User: The target is Coenzyme PQQ synthesis protein D (PqqD) from Amycolatopsis cihanbeyliensis: MTFHEHVTMTETDYGVVLLDLRSGQYFQLNPTAATVVRILRDGGDVAGAVDAVVGAFDVDRQRAEQDVTALLSDLRDSGVLAP

The starting binder is this nanobody: QVQLQESGGGLVQAGGSLRLSCAASGSDLIVLANGWYRQAPGKQRELLASITSGGSTNYADSVKDRFTISRDNAKNTVYLQINSLKPEDTAVYYCNSEGKAPYYDNVIYWGQGTQVTVSS

Computed backbone of the complex, before any changes:
């Protein structure tokens, strides 16, 4: 996974924040989304992100797969993730 | 995701009025606040007016007697009525929307801007 060059990721006291420096669009991730984004930033894949969500939040794997997929689709549509 | 589109700008003579619109499209945003900003060439973007989901409004001192923010929730549209326009009001006007969405505890979307030009 690769963020677009104009997107920054910052760890804050409130969690993970993504900022698009070109548009000014701002995303404060909830704990599930932050877990996913950290795994992918560190070179993990979608399966690894799903594993981390299942482990951290004790959720059904099928639900975690749906949530990770939807999050990544939204981040791509928002211009945060490179194709 | 949410897209915001400003409209209603244009060329107007001093003393005139315009009504700017900011239409939101997309899904899954619980709006907490909307704002209108402007940016003139070489200047910083400045907040002009804001409105909360509860209807509370706030205005910059420089515009509070001339500008009115409002929202039509049924149309997902925020308005800025700008009256008694002066050449100094010439700028690109931007709207934003702040809220909550799935996966995001806070998110801010911005529109692309609409040009307002006030001539003598």
């Amino acid at each position: 996974m690769t963020f677009h060059e104009h997107v920054t990721m910052t760890e804050t006291d409130y969690g993970v924040v993504l900022l698009d420096l070109r548009s000014g669009q701002y995303f404060q991730l909830n704990p599930t989304a932050a877990t996913v984004v950290r795994i992918l930033r560190d070179g993990g894949d979608v399966a690894g992100a799903v594993d981390a969500v299942v482990g951290a939040f004790d959720v059904d794997r099928q639900r975690a797969e749906q949530d990770v997929t939807a999050l990544l689709s939204d981040l791509r549509d928002s211009g945060v993730l490179a194709p | 995701q949410v897209q915001l589109q400003e409209s209603g700008g244009g060329l107007v003579q001093a003393g005139g009025s315009l009504r700017l619109s900011c239409a939101a499209s997309g899904s899954d945003l619980i709006v907490l606040a909307n704002g209108w900003y402007r940016q003139a060439p070489g200047k910083q973007r400045e907040l002009l007016a804001s409105i909360t989901s509860g209807g509370s409004t706030n205005y910059a001192d420089s515009v509070k007697d001339r500008f009115t923010i409002s929202r039509d929730n049924a149309k997902n549209t925020v308005y800025l009525q700008i009256n008694s326009l002066k050449p100094e009001d010439t700028a690109v006007y931007y709207c934003n929307s702040e809220g909550k969405a799935p996966y995001y505890d806070n998110v801010i979307y911005w529109g692309q801007g609409t040009q307002v030009t006030v001539s003598s």

Where do they meet?

Model: Every structure and binding effect described here is a computational prediction, not a measurement. Numbering is sequential along each chain, with no antibody scheme.

The binder's CDR3 loop lies along a target strand, pairing backbones with Tyr26, Gln28 and the adjoining Asn30. Binder Tyr103 and Tyr104 reach a helical face bearing target Ala70, Leu71, Asp74 and Leu75. From the framework, Gln1 meets target Asp74 and Asp77, and Trp110 meets Gly24. This design is the first reference, and swaps are always in the binder.

User: What happens with Asp105Trp?

Model: Predicted binding is much weaker. Asp105 pairs its backbone with target Gln28 and rests against Asn30. With tryptophan, no reliable binding arrangement emerges, perhaps because the bulky ring fits poorly beside the paired strand.

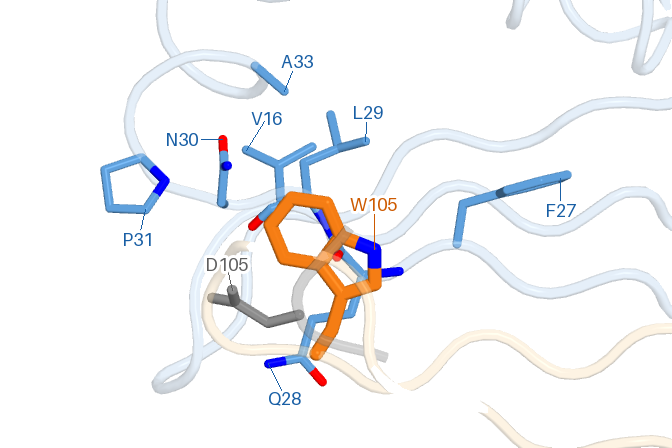
Asp105Trp overlaid on the reference pose near target Gln28 and Asn30, with the old side chain gray, the new one orange and target residues blue. The close-ups each come from a single predicted structure, whose polar contacts are dashed; a bond that most other predictions lack is treated as absent in the text.

User: How about Tyr103Arg + Tyr109Phe?

Model: The pair is far inferior by the score. Arg103 keeps tyrosine's contacts with target Asn30, Ala70 and Leu71 and adds a salt bridge to Asp74, while binder Tyr104 loses its hold on that same aspartate. Phe109 stays on target Phe27 but leaves Gln25. Arginine may compete with Tyr104, though either swap could be responsible.

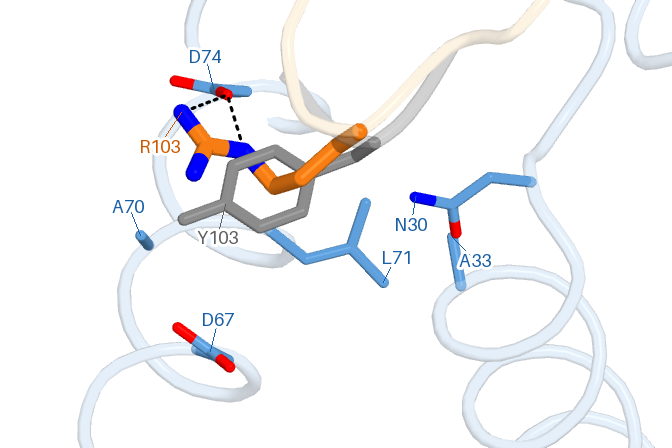
Tyr103Arg with target Ala70, Leu71 and Asp74.

User: And Tyr103Leu + Asn106Ser?

Model: This is expected to be a weaker binder. Leu103 touches target Asp67 and Leu71 instead of Ala70 and Leu71, and neighboring Tyr104 shifts from target Leu75 toward Leu71. Ser106 keeps the backbone bond to Gln28 but no longer reaches Tyr26. The smaller side chains plausibly cover the surface less well.

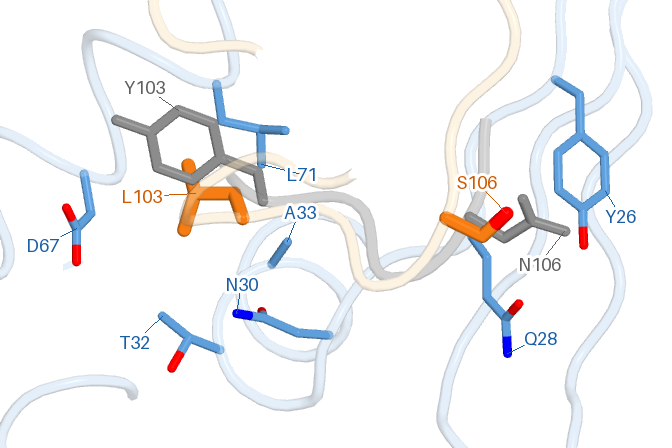
Tyr103Leu + Asn106Ser with target Tyr26, Gln28, Asp67 and Leu71.

User: What does Tyr109Asn do alone?

Model: It is predicted to diminish binding sharply. Tyr109 lies against target Gln25 and Phe27, and with asparagine the complex cannot be modelled with confidence. A short polar amide is probably a poor substitute for a ring against phenylalanine.

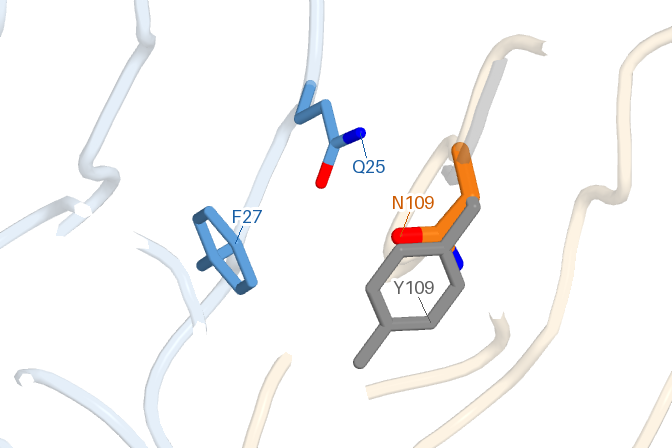
Tyr109Asn superimposed on the reference pose, beside target Gln25 and Phe27.

User: Next is Tyr104Gly + Tyr109Arg.

Model: Expected affinity falls steeply. Tyr104 normally nestles among target Phe27, Leu29 and Leu75 and hydrogen-bonds to Asp74. Glycine removes that side chain, while Arg109 replaces the other ring on Phe27 with a charged chain. No dependable pose remains, and the two effects cannot be separated.

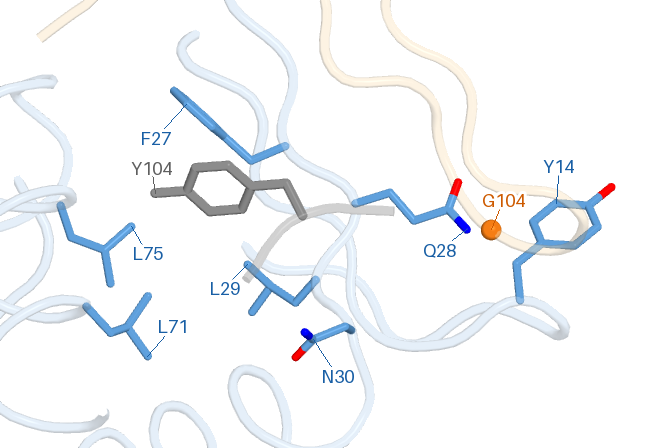
Tyr104Gly placed on the reference pose, among target Phe27, Leu29 and Leu75.

User: What about Asn106Tyr?

Model: Predicted binding is stronger, and this becomes the reference. Like asparagine, Tyr106 touches target Tyr26 and Gln28 and bonds to the Gln28 backbone. Binder Asp105 now also leans on Gln28. The broad ring likely covers more of the strand while preserving the pairing.

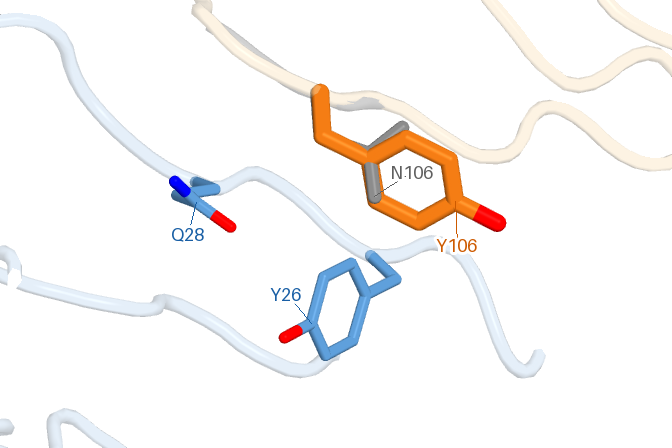
Asn106Tyr with target Tyr26 and Gln28.

User: With Tyr106 in place, how does Ser27Asp + Asp105Glu fare?

Model: It is about level by the score, so the reference stays. In CDR1, Ser27 only grazes target Asp74, and aspartate puts a like charge near it. Glu105 preserves the contacts with target Gln28 and Asn30. Both swaps may be harmless, or small effects may cancel.

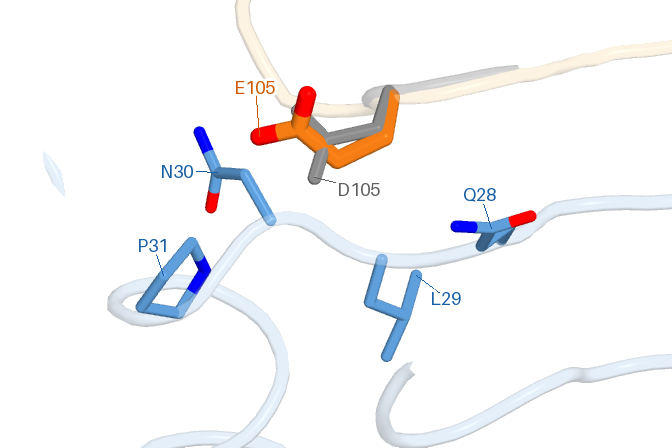
Asp105Glu with target Gln28 and Asn30.

User: What comes of Ile108Ser?

Model: It is expected to reduce affinity greatly. Ser108 keeps the backbone hydrogen bond to target Tyr26 but loses isoleucine's packing against it. This suggests that strand pairing needs the support of a nonpolar side chain here.

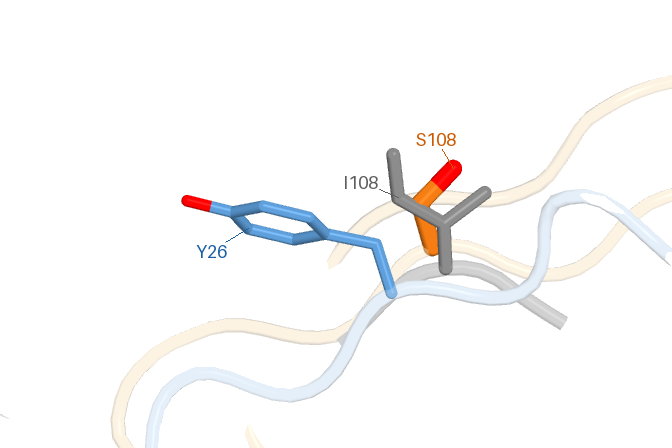
Ile108Ser with target Tyr26.

User: And Tyr104Leu?

Model: Predicted binding is far weaker, and the binder's placement becomes uncertain. Leucine is hydrophobic but shorter, with no hydroxyl. It probably cannot both fill the space by target Phe27, Leu29 and Leu75 and engage Asp74 as tyrosine does.

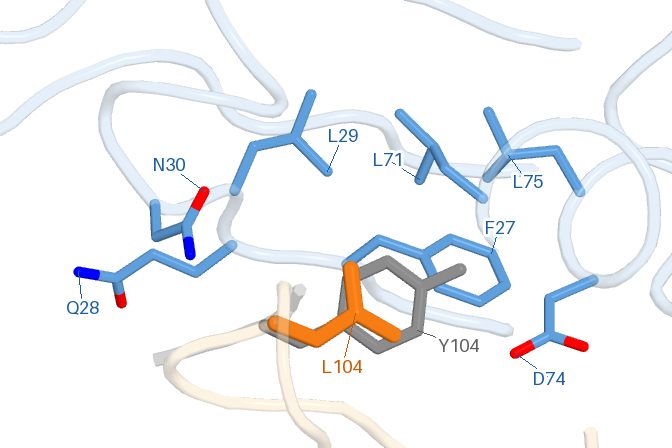
Tyr104Leu with target Phe27, Leu29, Asp74 and Leu75.

User: How does Tyr104His + Tyr106Ser turn out?

Model: This variant is heavily inferior by the score and has no trustworthy pose. Histidine offers a smaller, more polar ring to the hydrophobic patch around target Leu29, while serine removes the ring lying on Tyr26 and Gln28. Either change could matter.

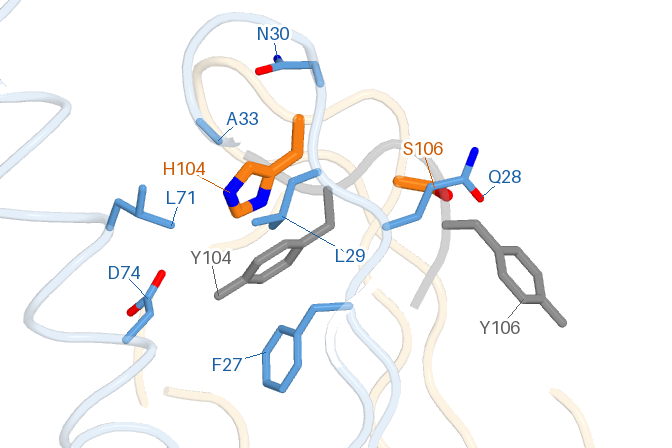
Tyr104His + Tyr106Ser with target Phe27, Gln28, Leu29 and Asp74.

User: What about Tyr103Gly + Tyr104Ala?

Model: Together they are predicted to diminish binding severely, and no convincing complex forms. The side chains that cover target Ala70, Leu71, Phe27 and Leu75 are essentially gone. Glycine may also loosen the backbone that pairs with Asn30.

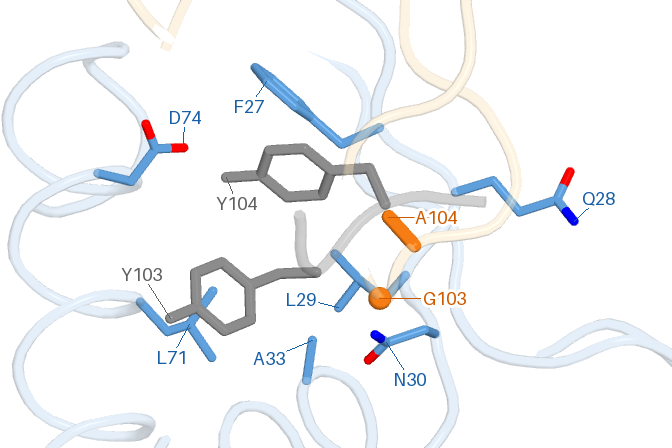
Tyr103Gly + Tyr104Ala overlaid on the reference pose, near target Phe27, Asn30, Leu71 and Asp74.

User: And Tyr103Val + Tyr106Leu?

Model: A much weaker binder is expected. The rings on target Ala70 and Leu71 and on Tyr26 and Gln28 give way to branched aliphatic groups, and the pose is left unresolved. Hydrophobicity alone seems insufficient at one or both positions.

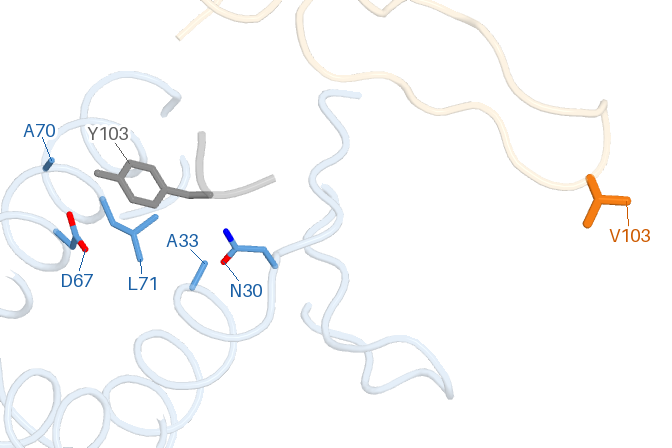
Tyr103Val superimposed on the reference pose, by target Asn30, Ala70 and Leu71.

User: What does Lys100Glu + Tyr103Phe do?

Model: It is expected to enhance affinity, and both swaps join Tyr106 in the reference. Phe103 keeps the backbone bond to target Asn30 and the packing on Ala70 and Leu71, a nonpolar surface that may have no use for a hydroxyl. CDR3 position 100 makes no lasting target contact with either residue. The unchanged contacts do not explain the gain or show which swap supplies it.

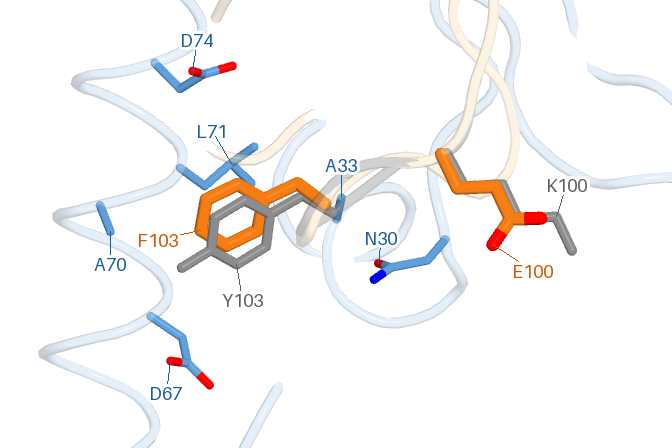
Lys100Glu + Tyr103Phe with target Asn30, Ala70 and Leu71.

User: From there, how is Phe103Ser + Ile108Gln?

Model: Predicted binding is dramatically weaker, with no credible docking. Polar groups replace the hydrophobic ones on target Ala70 and Leu71 and on Tyr26. That fits the earlier loss with Ser108, although each swap's share is unknown.

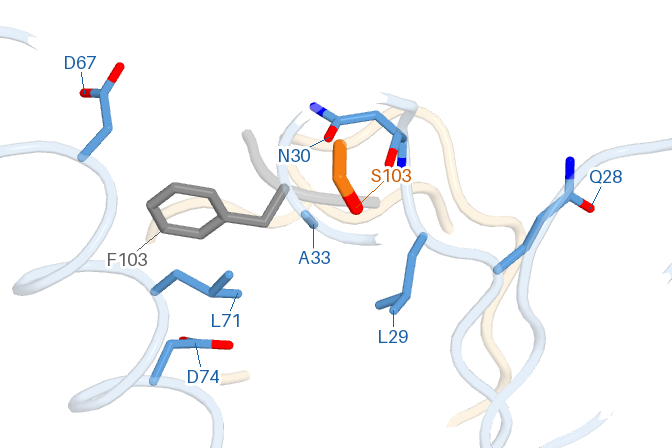
Phe103Ser placed on the reference pose, near target Asn30 and Leu71.

User: What about Tyr106His?

Model: Expected affinity is essentially unchanged, and the reference keeps tyrosine. His106 retains the packing on target Tyr26 and Gln28 and the backbone bond, though binder Asp105 stops leaning on Gln28. Either flat ring appears to suit this spot.

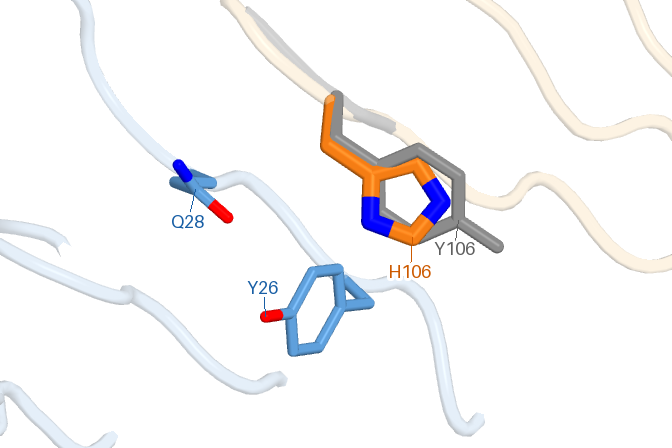
Tyr106His with target Tyr26 and Gln28.

User: And Ala33Lys + Pro102Arg?

Model: The pair is predicted to boost binding and enters the reference. Arg102 keeps proline's backbone bond to target Asn30 and adds a salt bridge to Asp67, despite approaching the like-charged Arg63. Binder position 33, in CDR1, has no persistent target contact before or after. The salt bridge is a plausible cause, but Arg102 is never tested alone.

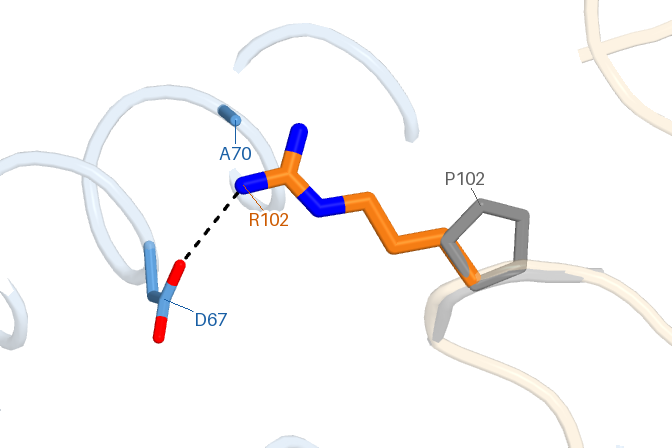
Pro102Arg with target Asp67 and Ala70.

User: How does Tyr104Leu + Tyr109Phe do on that background?

Model: It is markedly inferior by the score. Leu104 still touches target Phe27 and Leu29 but loses Leu75 and Asp74, while Phe109 stays on Phe27. Binder Arg102 switches its salt bridge from Asp67 to Asp74, and Gln1 loses its bond to Asp74. Since Tyr104Leu alone is also very costly, it is the likelier cause.

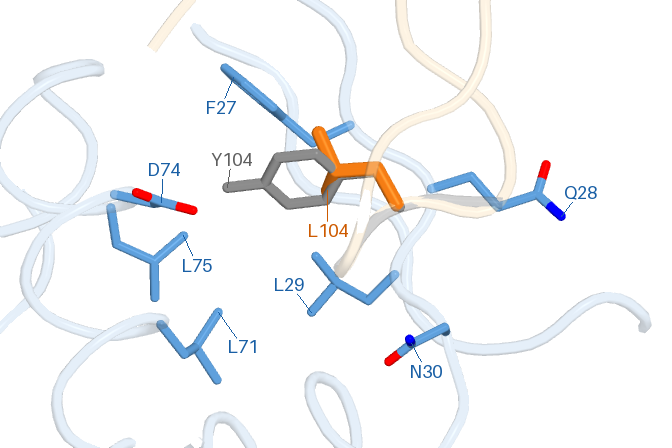
Tyr104Leu with target Phe27, Leu29, Asp74 and Leu75.

User: What about Phe103Leu + Asp105Leu?

Model: These are expected to reduce affinity substantially, and the model finds no assured pose. Leu103 removes the ring on target Ala70 and Leu71, and Leu105 puts a nonpolar group beside the polar Asn30. Both are plausible liabilities.

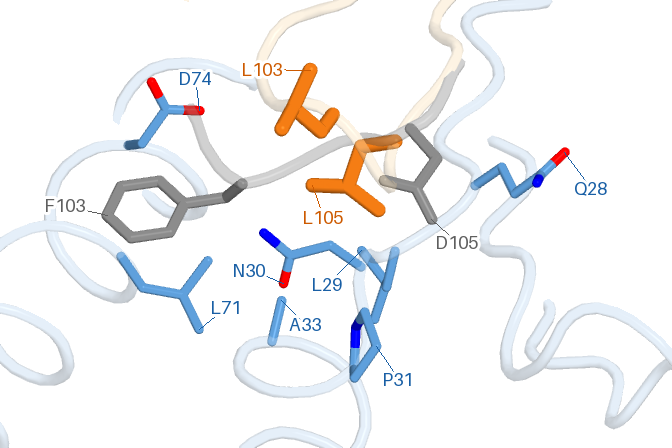
Phe103Leu + Asp105Leu overlaid on the reference pose, near target Gln28, Asn30 and Leu71.

User: Which design is best overall?

Model: The one carrying Ala33Lys + Lys100Glu + Pro102Arg + Tyr103Phe + Asn106Tyr. It is far superior to the start by the score, and its interface is modelled confidently.

Its sequence is: QVQLQESGGGLVQAGGSLRLSCAASGSDLIVLKNGWYRQAPGKQRELLASITSGGSTNYADSVKDRFTISRDNAKNTVYLQINSLKPEDTAVYYCNSEGEARFYDYVIYWGQGTQVTVSS

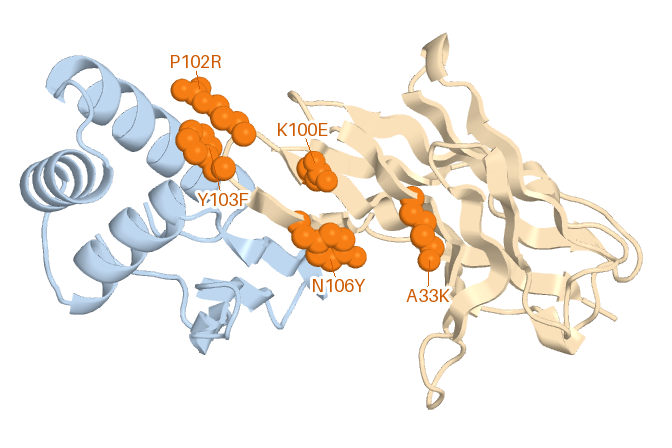
The whole final complex, with the target pale blue, the binder pale orange and the side chains that differ from the start as orange spheres.

User: So what does this target want from a binder?

Model: The predictions favor a CDR3 that pairs its backbone with target Tyr26, Gln28 and Asn30 and covers the surrounding surface with large side chains.

On the binder, they favor Tyr104, which spans the hydrophobic patch and bonds to target Asp74, along with Ile108 on target Tyr26 and Tyr109 on Phe27. Position 106 suits a flat ring, tyrosine or histidine. Position 103 does best with an aromatic ring on target Ala70 and Leu71, and 105 with aspartate or glutamate. Arg102 reaching target Asp67 looks useful, but it, Phe103, Glu100 and Lys33 are supported only in pairs.

The predictions argue against replacing Tyr104, putting small polar residues at 108 or 109, or placing a bulky hydrophobe at 105. A new salt bridge is no guarantee either: both variants that bring arginine to target Asp74 also lose the Tyr104 bond to it, and their predicted binding is far weaker.